Side-chain swaps in a nanobody against a LysR family regulator

The target was a LysR family transcriptional regulator from Hymenobacter, possibly a single domain of it. The site was a largely helical surface mixing nonpolar, polar and charged side chains.

Target sequence: MHISHLLRTDVSFRINGGLWVETTDAQRLIGVLRLDLLTHIQSLGSITKAAKQMGMSYKKAWELVSSLNALAARPLVMTTAGGRRGGGAEVTAEGQQLIQEFFTLQVRFEEFLRAEAARVL

Starting nanobody: QVQLVESGGGLVQAGGSLRLSCAASGYTFSDYHMGWFRQAPGKEREGVAAMDNDGRVKLYADSVKGRFTISRDKGKNTVYLQMDSLKPEDTATYYCAAGKSITFIQSSAHWGQGTQVTVSS

Modelled complex:
């Protein structure tokens, strides 16, 4: 199928889409937002610092972490008491594996979209 | 604008080593995640390595773990891919990418033009 004849020749087009993992009743586990959040938590050791880096509220970041852990067989993020400068967060081995596996899946998805655009556009 | 220039590719015998460099300009280096991708003739592009903007989280494809190392030099705005124990199947064009998301989504990522790596048996 080719749609290039339906489109302006002086405009560049691409195929775009989103990818996420969810339950069959559409409760989202992970997509780009949660992957980036986990990555920052692993790097910074703090949900508060990760939220700040991403420009989101602490409340939102905590809700996302809680929803991830609720769907996981084992915790993906572990927290310690302390709060201010003292507490922290750790991405578990399971969380690190999820980061790696979703990264790999997302890269393949983006390449699929690029390849289909060359065929269709 | 953001520009990425890869270098360090070449011909090397199996078991050898190469170090790829990606010089970045036109952006605040600490704002971007950096990645290396590769594409062999007749194959889809695949993720090789990625590193978060702070340089603390590093992700690798299973096929290169233990052989390849991603690193950065903030002072030179440069990202490296150290490739050791090279195999013929590592032959590909290698691309550097910079993105605000570790997934390097097409709409938010910048890509270099690539450098060729050829590994002879």
């Amino acid at each position: 199928m080719h749609i290039s004849h339906l489109l302006r020749t002086d405009v560049s087009f691409r195929i775009n889409g989103g990818l996420w993992v969810e339950t069959t009743d559409a409760q989202r586990l992970i997509g780009v937002l949660r992957l980036d959040l986990l990555t920052h938590i692993q790097s910074l050791g703090s949900i508060t610092k990760a939220a700040k880096q991403m420009g989101m509220s602490y409340k939102k970041a905590w809700e996302l972490v809680s929803s991830l852990n609720a769907l996981a067989a084992r915790p993906l993020v572990m927290t310690t008491a302390g709060g201010r400068r003292g507490g922290g967060a750790e991405v578990t081995a399971e969380g690190q594996q999820l980061i790696q596996e979703f990264f790999t899946l997302q890269v393949r998805f983006e390449e699929f979209l690029r390849a289909e655009a060359a065929r269709v556009l | 604008q953001v520009q990425l220039v890869e270098s360090g590719g070449g011909l090397v015998q199996a078991g050898g080593s190469l170090r790829l460099s990606c010089a970045a300009s036109g952006y605040t280096f600490s704002d971007y995640h950096m990645g290396w991708f590769r594409q062999a003739p007749g194959k889809e592009r695949e993720g090789v390595a990625a590193m978060d903007n702070d340089g603390r989280v590093k992700l690798y494809a299973d096929s290169v773990k233990g052989r390849f190392t991603i690193s950065r030099d903030k002072g030179k705005n440069t990202v490296y891919l150290q490739m050791d124990s090279l195999k013929p199947e590592d032959t590909a064009t290698y691309y550097c990418a910079a993105g605000k998301s570790i997934t390097f989504i097409q709409s938010s990522a910048h890509w270099g033009q690539g450098t060729q790596v050829t590994v002879s048996s």

Residues are numbered sequentially along each chain, not by an antibody scheme. All structures and effects on binding were computed, not measured.

Initially, the binder's CDR2 loop laid V57 against target T39, Q42 and S43, and L59 against target I99, Q100 and F103. Its CDR3 loop reached target V32, L35, D36 and their neighbors. Each variant was made from the parent sequence, meaning the best design up to then.

For this binder, D54→I/F104→I was predicted to help binding. In CDR2, I54 settled against target L44, which the aspartate had only grazed. In CDR3, I104 met target V32 and Q106, whereas the phenylalanine had rested on target F103. Either new nonpolar contact could have helped, and both swaps entered the parent sequence.

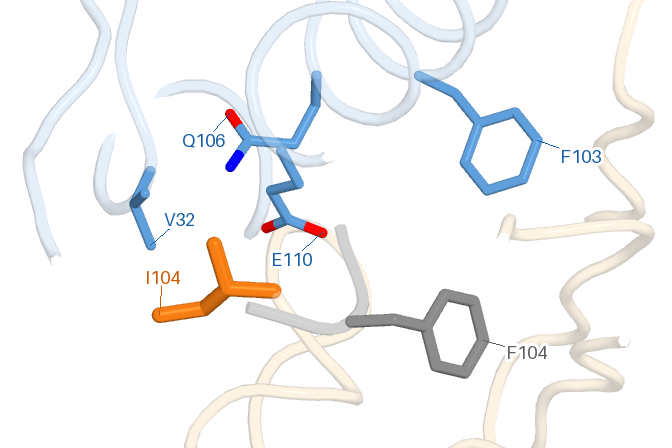
F104→I beside target V32, F103, Q106 and E110, with the old side chain gray, the new one orange and target residues blue. In every panel, a dashed line is a polar contact in that particular model; the text counts only contacts that most of the models share.

The computed call for I54→S/S101→Y was that binding was sharply down. The swaps removed the isoleucine touching target L44 and put a bulky ring in place of a CDR3 serine hydrogen-bonded to target D36. The variant could not be placed reliably, so the cause stayed uncertain.

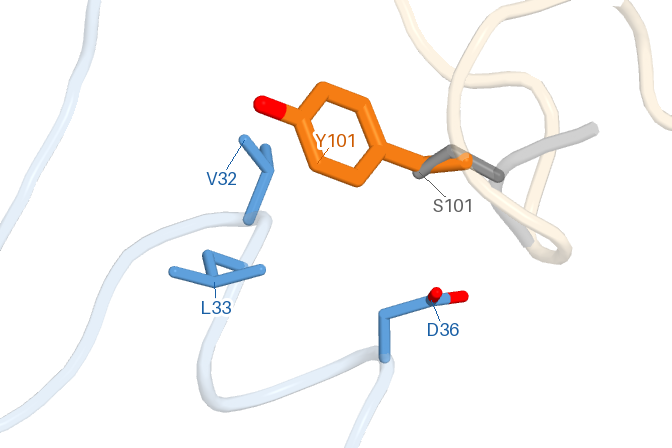
S101→Y near target V32, L33 and D36.

I54→T/L59→Y: a much worse binder, by prediction. No dependable complex emerged. Binder L59 had fitted against target I99, Q100 and F103, where tyrosine may have been too large, though losing the isoleucine beside target L44 could also have mattered.

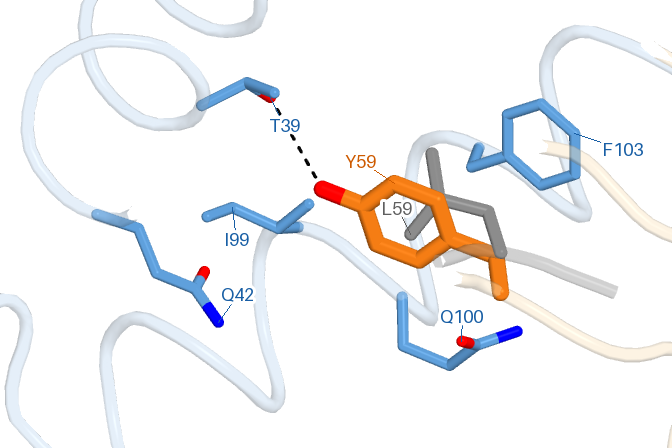
L59→Y among target T39, Q42, I99, Q100 and F103.

Introducing S101→K/I102→W lowered predicted binding. Binder W102 reached target L35 and F103 as well as T39, but the nanobody shifted and K101 found no lasting partner. The hydrogen bonds from binder positions 101 to 103 to target D36 disappeared, and the extra packing apparently did not compensate.

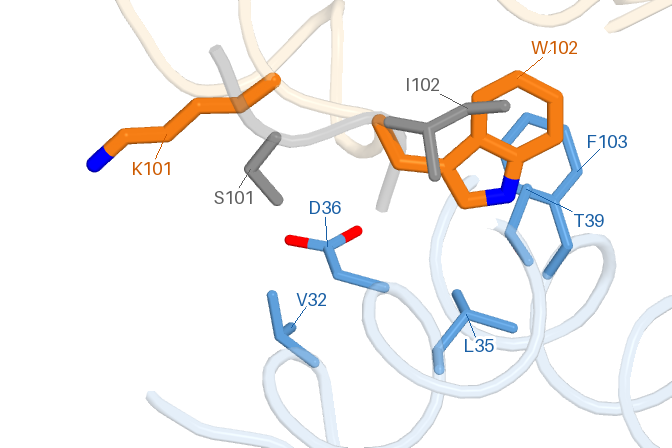
S101→K/I102→W with target V32, L35, D36, T39 and F103.

For this binder, R56→K/S101→V/T103→L helped modelled binding. Binder L103 packed against target L35 and F103, replacing a threonine that had touched target V32 and F102 and hydrogen-bonded to D36. Binder V101 and K56 stayed against target D36 and S43, respectively, without their predecessors' hydrogen bonds. Covering nonpolar surface plausibly outweighed those losses, and all three swaps were carried forward.

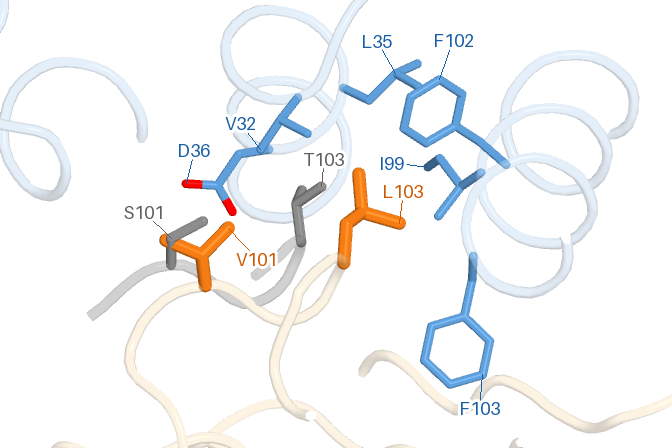
S101→V/T103→L with target V32, L35, D36, I99, F102 and F103.

The prediction for L59→Q/V101→F was that binding was far down, with no trustworthy structure to inspect. Glutamine brought a polar amide where leucine had met target I99 and F103, while phenylalanine added bulk where valine had met target D36. Either might have been a poor fit.

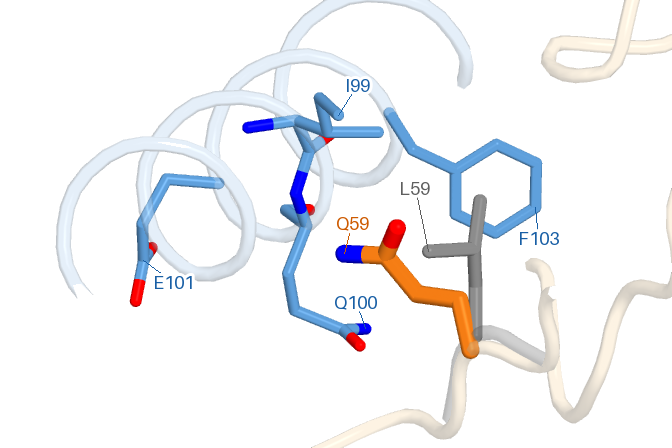
L59→Q overlaid on the earlier design's pose, near target I99, Q100, E101 and F103.

V57→E/I104→T/S107→A: a much weaker predicted binder. Its placement was unresolved. Adding charge beside target T39, Q42 and S43 may have been costly, but the swaps also altered the binder's partner for target V32 and the serine whose backbone had bonded to target R14 and E110.

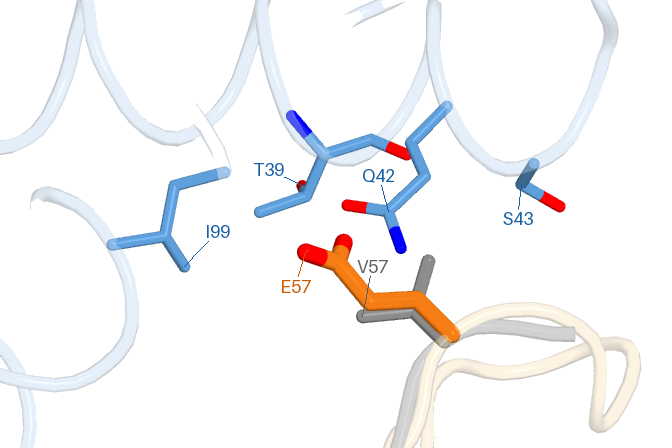
V57→E overlaid on the earlier design's pose, near target T39, Q42, S43 and I99.

Introducing V57→Y/L103→W greatly lowered expected binding. Large rings replaced the valine against target T39, Q42 and S43 and the leucine against target L35 and F103. Crowding was a reasonable guess, although no reliable arrangement was available to confirm it.

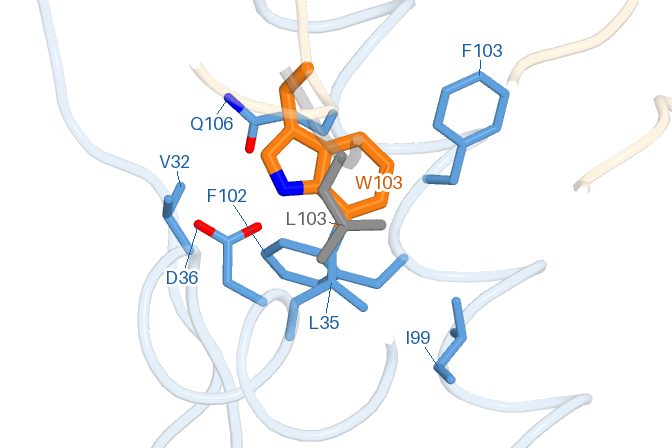
L103→W amid target V32, L35, D36, I99, F102, F103 and Q106.

For this binder, I102→L/Q106→G was computed to help binding. Binder L102 kept the contact with target T39. Glycine gave up the glutamine's packing against target V107 and E110 and its hydrogen bond to E110. These contacts did not explain the gain, though glycine may have let CDR3 bend more comfortably. Both swaps joined the parent sequence.

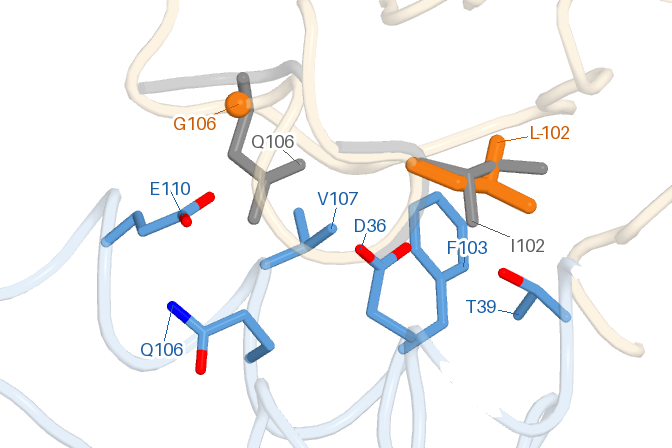
I102→L/Q106→G with target D36, T39, F103, Q106, V107 and E110.

The call for I54→D/I105→L was that predicted binding was down. Binder position 54 by now only skimmed target S43 and L44, with either side chain. Binder L105 brushed target E110, where isoleucine had held no stable contact. Binder V101 left target D36 while V57 gained target T39, small changes that offered no clear cause.

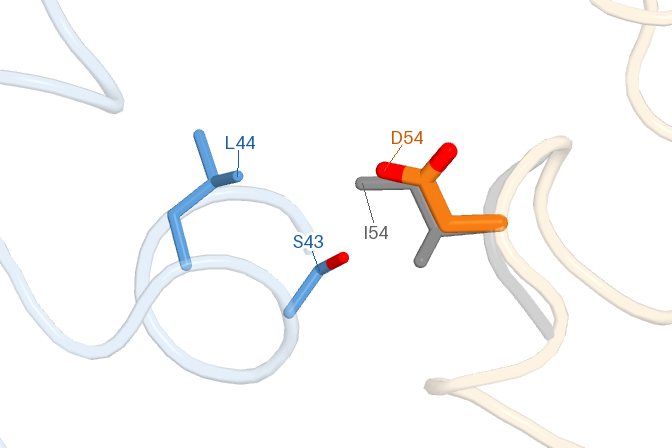
I54→D beside target S43 and L44.

L59→F/S107→D: a far worse binder in the calculation, with no settled pose. Phenylalanine kept binder position 59 nonpolar but may have been the wrong shape for target I99, Q100 and F103. Aspartate, replacing a serine that touched target E110, could also have brought charge repulsion.

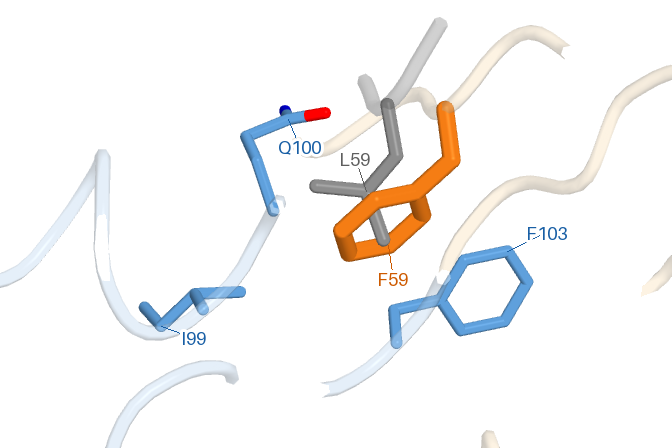
L59→F beside target I99, Q100 and F103.

Introducing I54→D/L103→T was predicted to lower binding steeply, and left the geometry uncertain. Both swaps restored starting residues. Since binder I54 hardly engaged the target, losing the leucine against target L35 and F103 was the likelier cause.

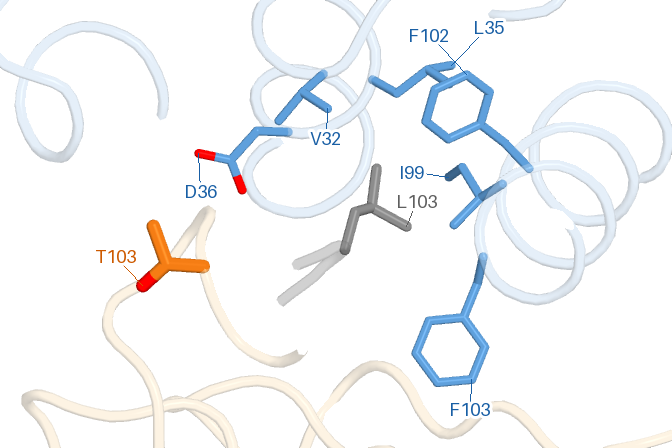
L103→T overlaid on the earlier design's pose, near target V32, L35, D36, I99, F102 and F103.

For this binder, V57→P/L59→Y/G106→L severely hindered modelled binding. Binder P57 lost the valine's hold on target Q42 and S43, and neighboring K56 also left S43. Binder Y59 hydrogen-bonded to target T104 but lost target I99. Binder L106 added packing against target V107 and E110, seemingly too little to offset the disturbed CDR2.

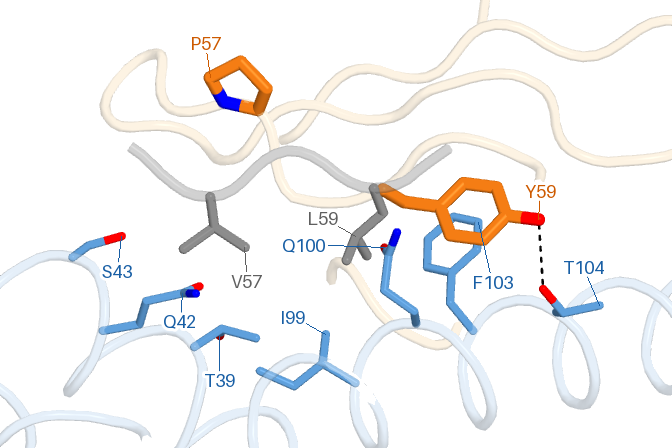
V57→P/L59→Y with target T39, Q42, S43, I99, Q100, F103 and T104.

The computed verdict on L59→D/L102→R/G106→S was that binding was heavily down. No credible pose was found. Charges replaced the leucines lying against target I99, F103 and T39, where shedding water would probably be costly, and the binder also lost its flexible G106.

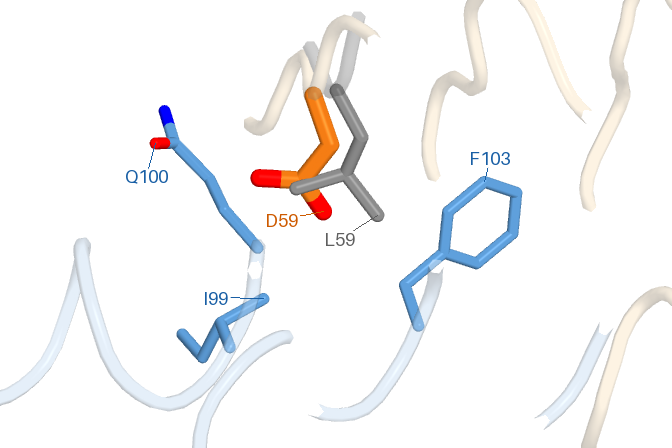
L59→D beside target I99, Q100 and F103.

I54→D/I104→E: essentially no change in predicted binding. Binder D54 formed a hydrogen bond to target S43, while E104 kept contact with target V32 but lost target Q106. Both positions appeared to tolerate charge, although opposing effects could have cancelled. The parent sequence stayed as it was.

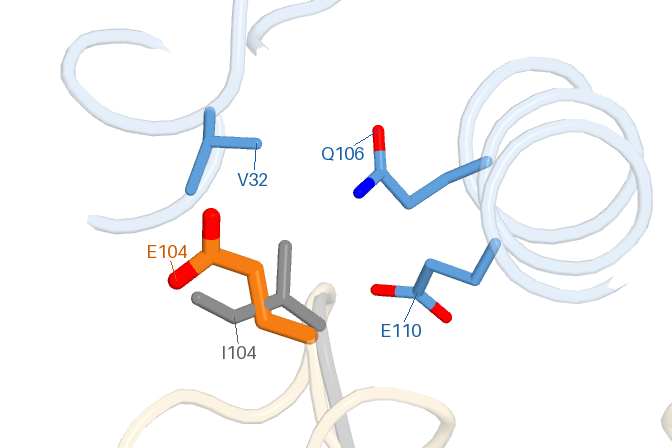
I104→E near target V32, Q106 and E110.

Introducing V57→P/I104→M lowered computed binding. Binder P57 touched target T39 and Q42 instead of Q42 and S43, M104 retained only target V32, and V101 left target D36. Because glutamate had seemed tolerable at binder position 104, proline's constraint on the backbone was the stronger suspect.

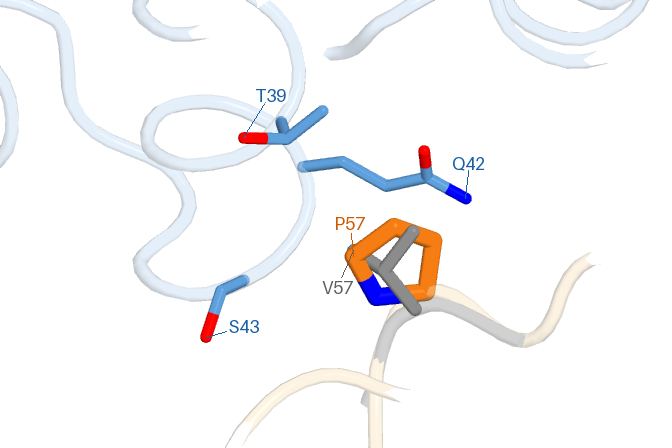
V57→P beside target T39, Q42 and S43.

For this binder, V57→T/L103→M was expected to hinder binding. Binder T57 hydrogen-bonded to target Q42 and S43, where valine had simply packed, and M103 added target D36 and F102 to the leucine's partners. The richer contacts did not account for the decline. Burying a hydroxyl or ordering a flexible methionine may have carried a cost.

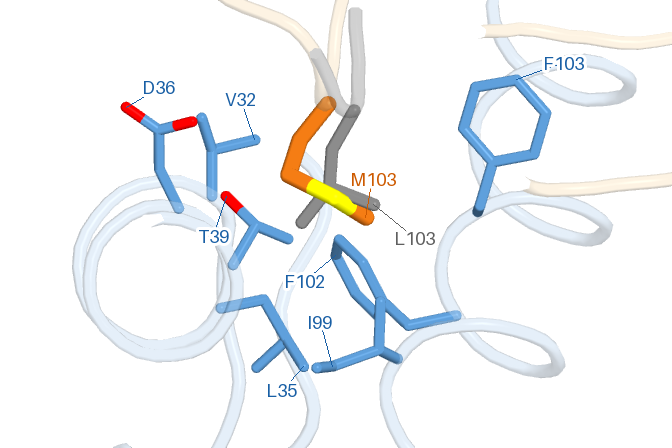
L103→M amid target V32, L35, D36, T39, I99, F102 and F103.

The call for I105→L/S108→Y was that modelled binding was up. Binder L105 lay against target F103 and V107, where isoleucine had lacked a regular partner. Elsewhere, binder I54 regained target L44, while CDR3 contacts with target R14, D36 and Q106 lapsed. Binder position 108 made no consistent contact before or after. Yet I105→L had not packed this way alongside I54→D, so the tyrosine may have helped indirectly. Both swaps were kept.

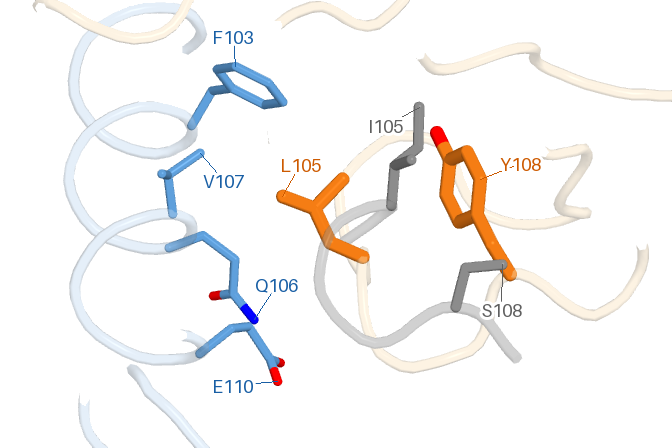
I105→L/S108→Y with target F103, Q106, V107 and E110.

That variant was the best overall, with a confidently modelled interface and far better predicted binding than the start. It carried D54→I/R56→K/S101→V/I102→L/T103→L/F104→I/I105→L/Q106→G/S108→Y.

Final sequence: QVQLVESGGGLVQAGGSLRLSCAASGYTFSDYHMGWFRQAPGKEREGVAAMDNIGKVKLYADSVKGRFTISRDKGKNTVYLQMDSLKPEDTATYYCAAGKVLLILGSYAHWGQGTQVTVSS

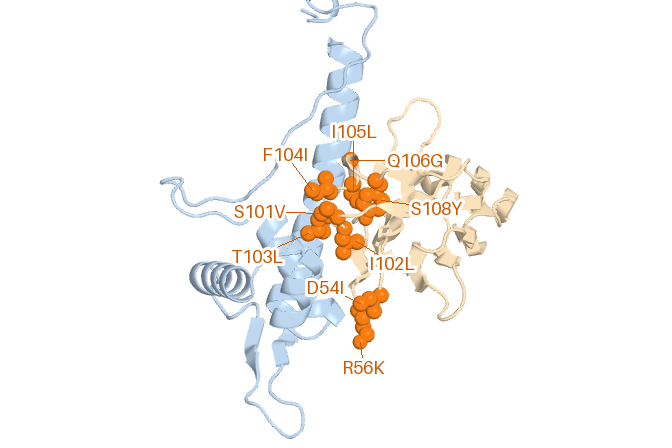
The whole final complex, with the target pale blue, the binder pale orange and side chains that differ from the start as orange spheres.

The predictions favored medium-sized aliphatic side chains around target F103, supplied by binder L59, L103 and L105, which also reached target I99, L35 and V107, respectively. Binder V57 and L102 extended this packing across target T39. Leucine at binder position 105 was favored in company with Y108, and glycine at 106 in company with L102. Binder positions 54 and 104 carried isoleucine but looked more forgiving.

The predictions disfavored every variant that replaced binder V57, L59 or L103, whether with a ring, a charge, a polar group or methionine, although each such swap came with others. Large residues at binder position 101 also appeared only in weaker variants. Overall, the modelled target preferred well-fitted nonpolar packing to added bulk or extra hydrogen bonds.